User: The target is CueR, an HTH-type transcriptional regulator from Bacillus subtilis: MVGRDIDGAETYRISELAALAGVTKRTVDYYTNLGLLTPARSCSNYRYYDENALKRLIFIVDCKKQRLALSDIKDRLENQFPSSAKLDDEIGNLALEIDHMNQNISGILHRFERLKPEDRDKLKSKLPPEKLAVFQSFMLLLS
The starting binder is an antibody Fv: VH: QVQLVQSGAEVKKPGASVKVSCKAFGYTFTKDAIHWVRQAPGQGLEWVGWILPSSGITNYAQKFQGRVTMTRDTSISTAYMELSRLRSDDTAVYYCARVSLSIMAMDIWGQGTMVTVSS VL: DIQMTQSPSSVSASVGDRVTIACRASESIDDALNWYQQRPGKAPQLLIYAADNLESGVPSRFSGSGSGTDFTLTINSLQPEDFATYYCQQYLGLPWTFGGGTKLEIK

Co-folded model of the target and the binder:
Amino acid sequence: MVGRDIDGAETYRISELAALAGVTKRTVDYYTNLGLLTPARSCSNYRYYDENALKRLIFIVDCKKQRLALSDIKDRLENQFPSSAKLDDEIGNLALEIDHMNQNISGILHRFERLKPEDRDKLKSKLPPEKLAVFQSFMLLLS
Amino acid sequence: QVQLVQSGAEVKKPGASVKVSCKAFGYTFTKDAIHWVRQAPGQGLEWVGWILPSSGITNYAQKFQGRVTMTRDTSISTAYMELSRLRSDDTAVYYCARVSLSIMAMDIWGQGTMVTVSS
Amino acid sequence: DIQMTQSPSSVSASVGDRVTIACRASESIDDALNWYQQRPGKAPQLLIYAADNLESGVPSRFSGSGSGTDFTLTINSLQPEDFATYYCQQYLGLPWTFGGGTKLEIK
């Protein structure tokens, strides 16, 4: 059953989102952990996705059909669907993505969501020096 | 009663386009997906794609990408499938079906629309 | 694409018989499989969803089983109205794909 959030927009459980895009739940989890998809907050602990997440997932799947690497897919996603930061989640989400990037490629590559400048200083103080150096280089490259 | 009622049979020439309508009755049109499936004479079933009536988001089988357009008008609870640059091998019965996203199955089908493409 | 292979392509049976139709996926689809019945000249109708769940209003003589790549539709105590073509269909991956169908003929 497709649910609705407070604004009346459609929401999807992970299994529904996966089926709509023709991928497995494991694939949806993978992209979520990479920060390419963001779950919508809900009234429960269940992970739900909104229509924006569905559009992003369909776009990712289309890019994979073109045999694009994940880094290229991420770049195209940001151009097609510029992300908006939610202040409430910004510090937590970026910290999580930095840890996940460390696991996936070189353990140095960082992914970050939206950060305020003052929150960057707090994040620097909590990161191992190795990760911070990679993060600083990546941020300078993107600016 | 829950049902999907499709537009009538069409005879078209190669190169033309056809637009099939699918009107929903007896349920909240924007709650579930509409899928399109076709069946060539004497053949099996072939998935064409889906549309979410609530948002208009679509997803098409690669085979039809660039030739198919699915739309809807929520004010009259009607979905549409348009297939362009018709060929003789597009001759088929075209069905719309409701998919309940909770079970991911086509639980309500339209009666079908025969589209014949001949010179 | 995930290919679905049905067997047999046709079967002839008597009223009261037990009939079994097989469906094999080219790769694991977990339980993401539906079964449809299509009577001549009619649209398909849903019988079984998610491998083994009976759709509302479908007689209990129909049952589904299987997971992974091998699935079975069983009709116990065949009735005259069961004369139709049966299709399996996977929904794990896009495009959604159907088996080639099994035509059930009543002797």
What is the site like?

Reply: On the target's helices, nonpolar Ala19, Leu20, Ala21, Leu54 and Ile58 lie among charged Glu16, Glu51, Lys55 and Lys65. Its loops add Glu10, Thr11, Tyr12 and Gly22. Numbering is sequential along each chain, with no antibody scheme. Every structure and binding outcome here is computed, not measured.

User: What is the binding outcome of heavy-chain p.Phe29Ser/light-chain p.Gly93Ser?

Reply: Predicted binding improves over the start, making this design the current lead. The starting antibody has no reliable placement on the target, whereas this one does. Light-chain Ser93 in CDR-L3 grazes target Gly22, and heavy-chain Ser29 in CDR-H1 makes no lasting contact. Neither swap can be credited alone.

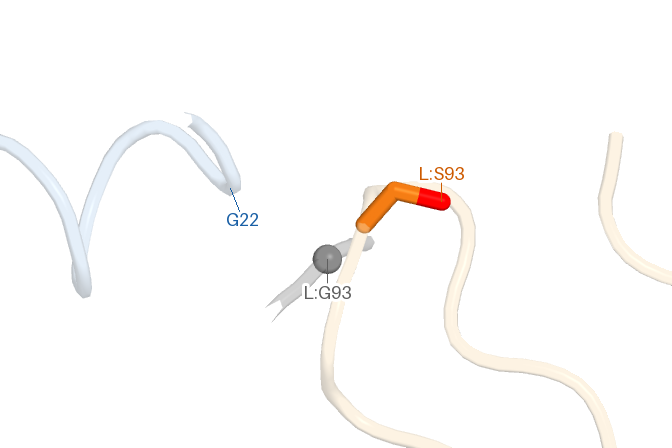
Light-chain p.Gly93Ser beside target Gly22, with the old side chain gray, the new one orange and the target's residues blue. In every panel, a dashed line is a polar contact in that particular model; some don't hold up in repeat predictions, and the text doesn't count them.

User: Does binding survive heavy-chain p.Met104Tyr intact?

Reply: Yes, it is predicted to stay about the same, so the lead keeps methionine. Either side chain at this CDR-H3 position rests against target Ala19, suggesting that a ring adds little. Heavy-chain Lys31 trades packing against target Glu10 for contacts with Gly3 and Tyr12.

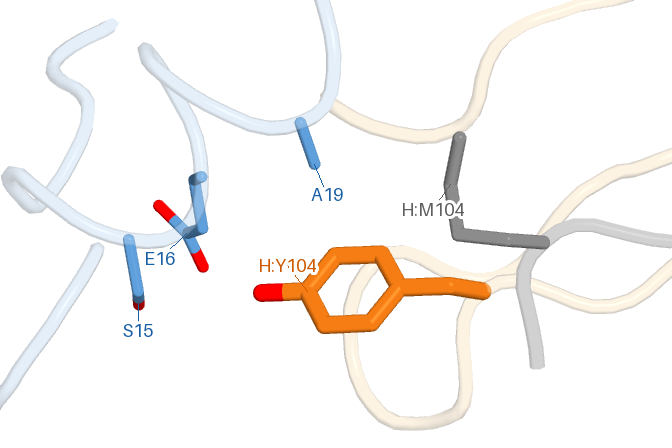
Heavy-chain p.Met104Tyr with target Ser15, Glu16 and Ala19.

User: Which binds more tightly, the heavy-chain p.Ser55Tyr design or the current lead?

Reply: The current lead, by a wide predicted margin. Heavy-chain Ser55 in CDR-H2 sits against target Glu51, and with tyrosine the antibody has no dependable placement. There may be too little room for a bulky ring.

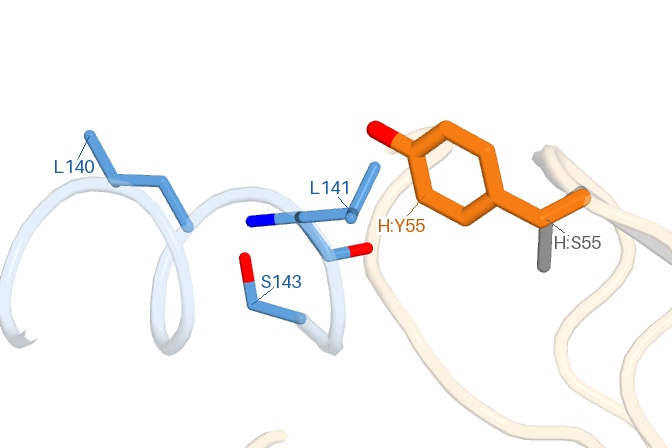
Heavy-chain p.Ser55Tyr, with the old binder laid onto the new pose, near target Leu140, Leu141 and Ser143.

User: Does heavy-chain p.Lys31Arg gain or lose affinity?

Reply: Neither; modelled affinity is essentially unchanged, and lysine stays. In CDR-H1, Lys31 forms a salt bridge with target Glu16 and a hydrogen bond to the Thr11 backbone. Arginine bridges to both target Glu10 and Glu16, and bonds to the Val2 backbone instead. Heavy-chain Thr30 gains a hydrogen bond to target Arg4, while heavy-chain Leu52 leaves target Leu20. Either positive side chain seems to suit this acidic patch.

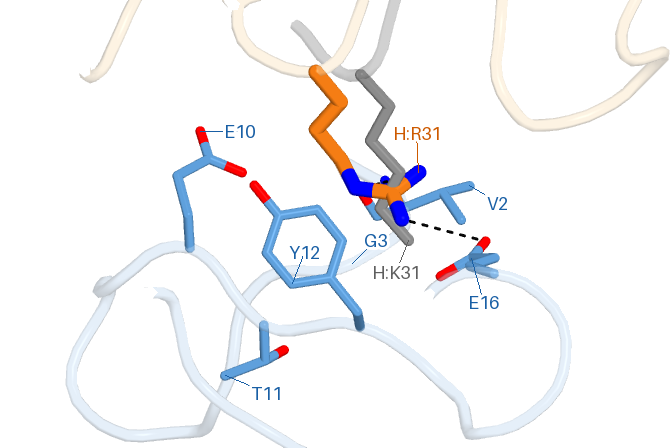
Heavy-chain p.Lys31Arg with target Val2, Gly3, Glu10, Thr11, Tyr12 and Glu16.

User: Does the heavy-chain p.Ala33Val design bind more tightly than the current lead?

Reply: Yes, it is predicted to, and it becomes the lead. Alanine at this CDR-H1 position has no persistent contact, while valine just reaches target Leu20. Heavy-chain Lys31 also gains packing against target Tyr12. The larger nonpolar group may fill spare space or steady the loop.

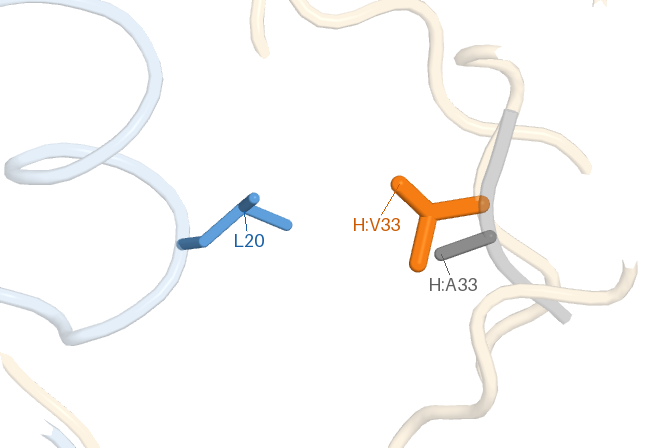
Heavy-chain p.Ala33Val with target Leu20.

User: Good or bad for binding: heavy-chain p.Trp50Ile?

Reply: Very bad, as predicted, so tryptophan stays. Trp50 in CDR-H2 lies against target Leu20 and Ile58 and hydrogen-bonds to the Leu20 backbone. With isoleucine, no convincing complex emerges. It is nonpolar too, but lacks the broad ring and its NH donor, which probably explains the loss.

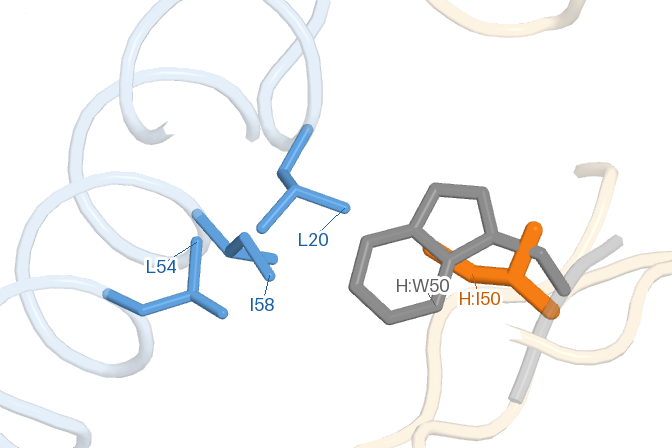
Heavy-chain p.Trp50Ile with target Leu20, Leu54 and Ile58.

User: How would you characterise binding after heavy-chain p.Trp50Asp?

Reply: Severely impaired in the prediction, so the lead stands. Tryptophan's hold on target Leu20 and Ile58 again gives way to an uncertain placement. Short, charged aspartate is a poor match for that nonpolar surface, and both replacements point to a need for the indole ring.

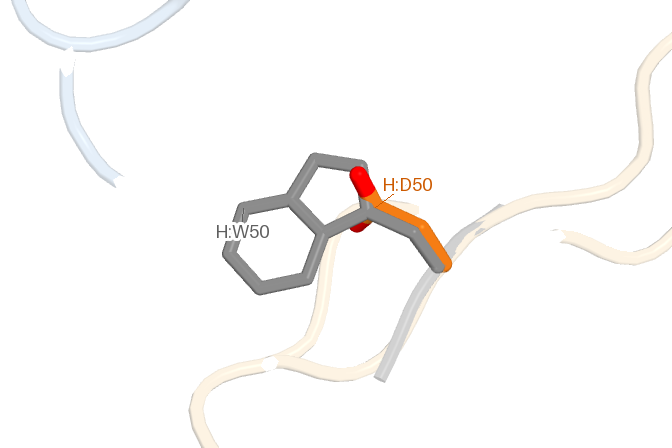
Heavy-chain p.Trp50Asp, with the old binder laid onto the new pose and no target residue near enough to draw.

User: Does binding hold up under heavy-chain p.Asp107Glu?

Reply: Yes, and it is predicted to improve slightly, so the swap joins the lead. Neither acidic side chain at this CDR-H3 position keeps in touch with the target, so the contacts do not explain the small gain.

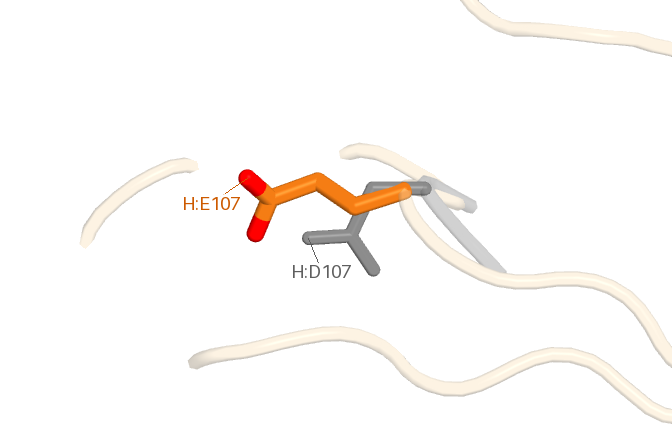
Heavy-chain p.Asp107Glu, with no target residue close enough to show.

User: Between the light-chain p.Ala32Glu design and the current lead, which binds more tightly?

Reply: Neither; they look equivalent as modelled, and alanine stays. This CDR-L1 position has no stable target contact either way. On the heavy chain, Thr30 loses its hydrogen bond to target Glu10 and meets target Ala9, while Val33 settles against target Leu20.

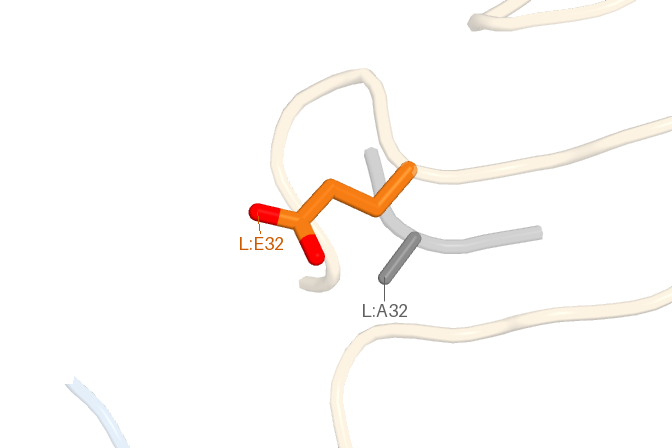
Light-chain p.Ala32Glu, with no target residue within drawing range.

User: Is affinity gained or lost with heavy-chain p.Val33Ala/p.Met104Arg?

Reply: Predicted affinity falls, and neither swap is kept. Alanine gives up valine's light touch on target Leu20, while arginine lies against target Ala19 as methionine does. New packing of heavy-chain Leu52 on target Leu20 and heavy-chain Asn59 on target Ile58 does not compensate. Undoing the helpful valine plausibly contributes, but arginine's effect cannot be separated out.

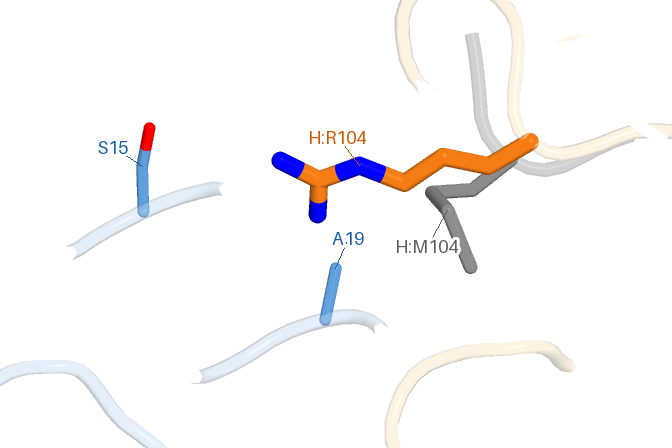
Heavy-chain p.Met104Arg with target Ser15 and Ala19.

User: Does heavy-chain p.Ile57Glu give tighter binding than the current lead?

Reply: No, binding is expected to be far weaker, and isoleucine stays. Ile57 in CDR-H2 nestles against target Glu51, Leu54 and Lys55, whereas the glutamate design finds no trustworthy pose. Losing nonpolar packing and placing a negative charge near target Glu51 probably outweigh any attraction to Lys55.

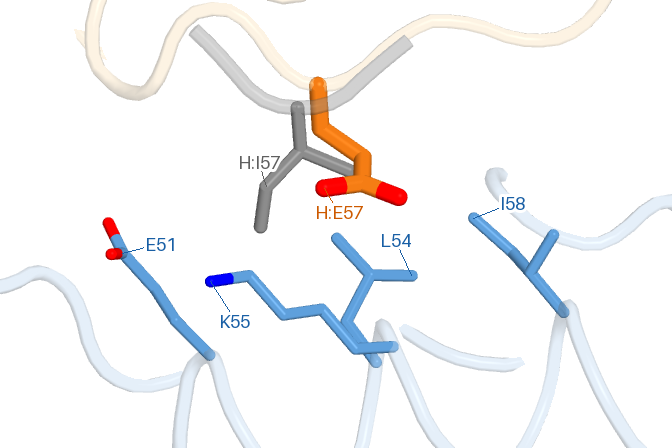
Heavy-chain p.Ile57Glu with target Glu51, Leu54, Lys55 and Ile58.

User: Is heavy-chain p.Leu101Pro good or bad for binding?

Reply: Bad, with a large predicted loss, so leucine remains. Leu101 in CDR-H3 spans target Tyr12, Glu16 and Leu20, but proline reaches only Glu16. The missing hydrophobic contacts are a likely cause, and proline may also constrain the loop unfavorably.

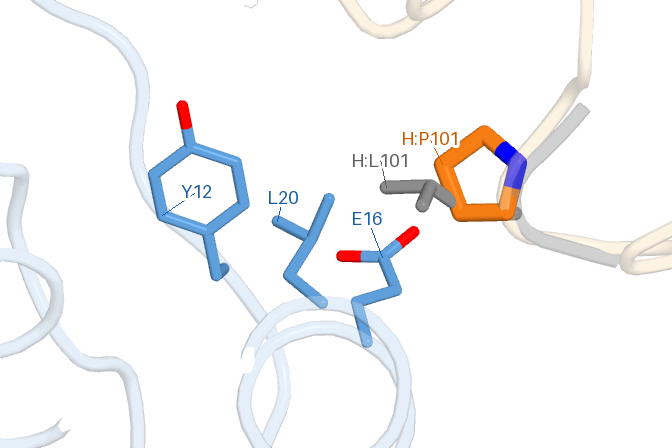
Heavy-chain p.Leu101Pro with target Tyr12, Glu16 and Leu20.

User: What happens to binding with light-chain p.Ala32Tyr?

Reply: Computed binding is about unchanged, and the lead stands. Like alanine and glutamate, tyrosine makes no sustained target contact here, which may be why all three are tolerated. Heavy-chain Tyr27 and Thr28 pick up contacts at the target's N terminus, around Met1 and Val2, without evident benefit.

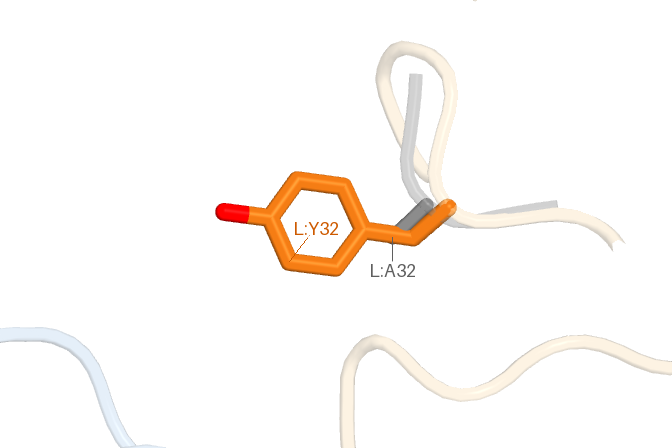
Light-chain p.Ala32Tyr, with no target residue near enough to appear.

User: Does binding come through heavy-chain p.Met104Leu intact?

Reply: Yes, and it improves in the prediction, making this the current lead. Leucine keeps methionine's contact with target Ala19, and heavy-chain Leu52 gains packing against target Leu20. A compact, branched side chain may fit here better than flexible methionine or bulky tyrosine.

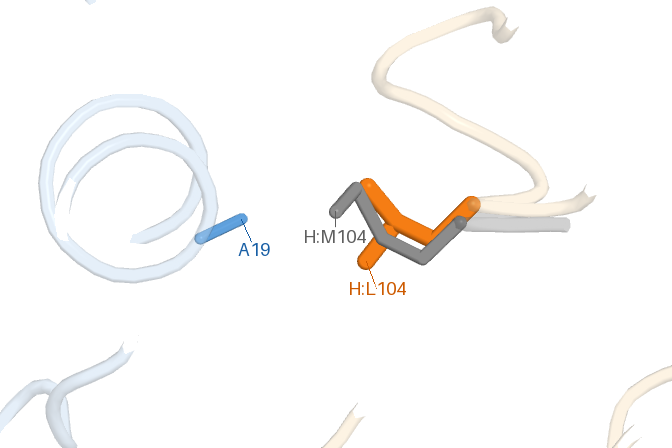
Heavy-chain p.Met104Leu with target Ala19.

User: Does heavy-chain p.Val33Ala/light-chain p.Tyr91Trp gain or lose affinity?

Reply: It loses predicted affinity, so both swaps are dropped. Heavy-chain residue 33 no longer brushes target Leu20, and neither aromatic at light-chain 91 in CDR-L3 holds a target contact. Heavy-chain Lys31 loses packing against target Glu16, and heavy-chain Asn59 its hydrogen bond to the target Leu20 backbone, though contacts appear with target Met1, Ile6 and Leu140. This again fits a useful Val33, without ruling out harm from the tryptophan.

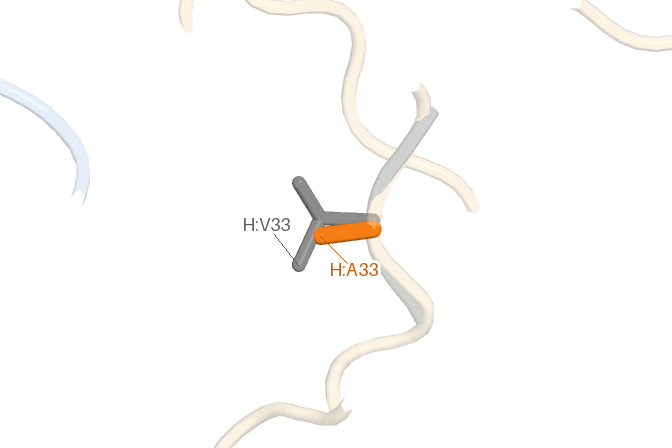
Heavy-chain p.Val33Ala, with the old binder laid onto the new pose and no target residue close enough to draw.

User: Does the heavy-chain p.Lys31Tyr design bind more tightly than the current lead?

Reply: No, far less tightly as modelled, and lysine is retained. Lys31 lies against target Tyr12, pairs with Glu16 and bonds to the Thr11 backbone, while tyrosine leaves the antibody without a settled placement. Since arginine is tolerated, the positive charge is probably what matters.

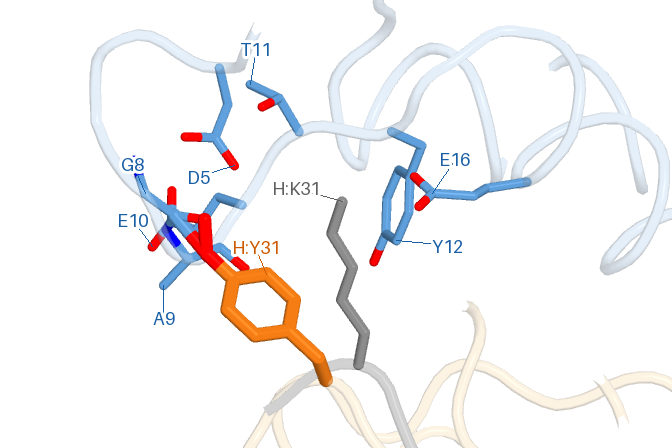
Heavy-chain p.Lys31Tyr with target residues including Glu10, Thr11, Tyr12 and Glu16.

User: Which design is best overall?

Reply: The one carrying heavy-chain p.Phe29Ser/p.Ala33Val/p.Met104Leu/p.Asp107Glu and light-chain p.Gly93Ser. It is predicted to bind far better than the start, with moderate confidence in its interface.
Its sequence is: VH: QVQLVQSGAEVKKPGASVKVSCKAFGYTSTKDVIHWVRQAPGQGLEWVGWILPSSGITNYAQKFQGRVTMTRDTSISTAYMELSRLRSDDTAVYYCARVSLSILAMEIWGQGTMVTVSS VL: DIQMTQSPSSVSASVGDRVTIACRASESIDDALNWYQQRPGKAPQLLIYAADNLESGVPSRFSGSGSGTDFTLTINSLQPEDFATYYCQQYLSLPWTFGGGTKLEIK

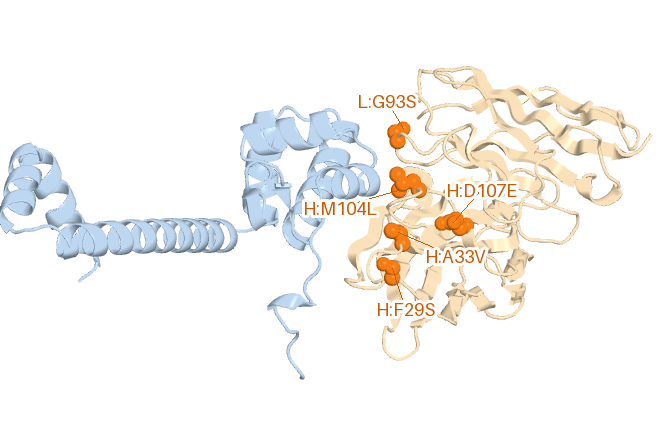
The whole final complex, with the target pale blue, the binder pale orange and side chains that differ from the start as orange spheres.

User: What does this target want from a binder?

Reply: The predictions favor nonpolar packing around target Leu20, supplied mostly by the heavy chain. That means a broad ring with a hydrogen-bond donor at heavy-chain Trp50, and branched aliphatic side chains at heavy-chain Val33, Ile57, Leu101 and Leu104. Beside that core, they favor lysine or arginine at heavy-chain 31, facing target Glu16, and a small residue at heavy-chain 55. Heavy-chain Thr30 and Asn59 add hydrogen bonds, and heavy-chain Leu52 and light-chain Leu94 add packing, though no swap tests them.

On the heavy chain, the predictions argue against removing the ring at 50 or the positive charge at 31, and against bulk at 55, an acid at 57 or proline at 101.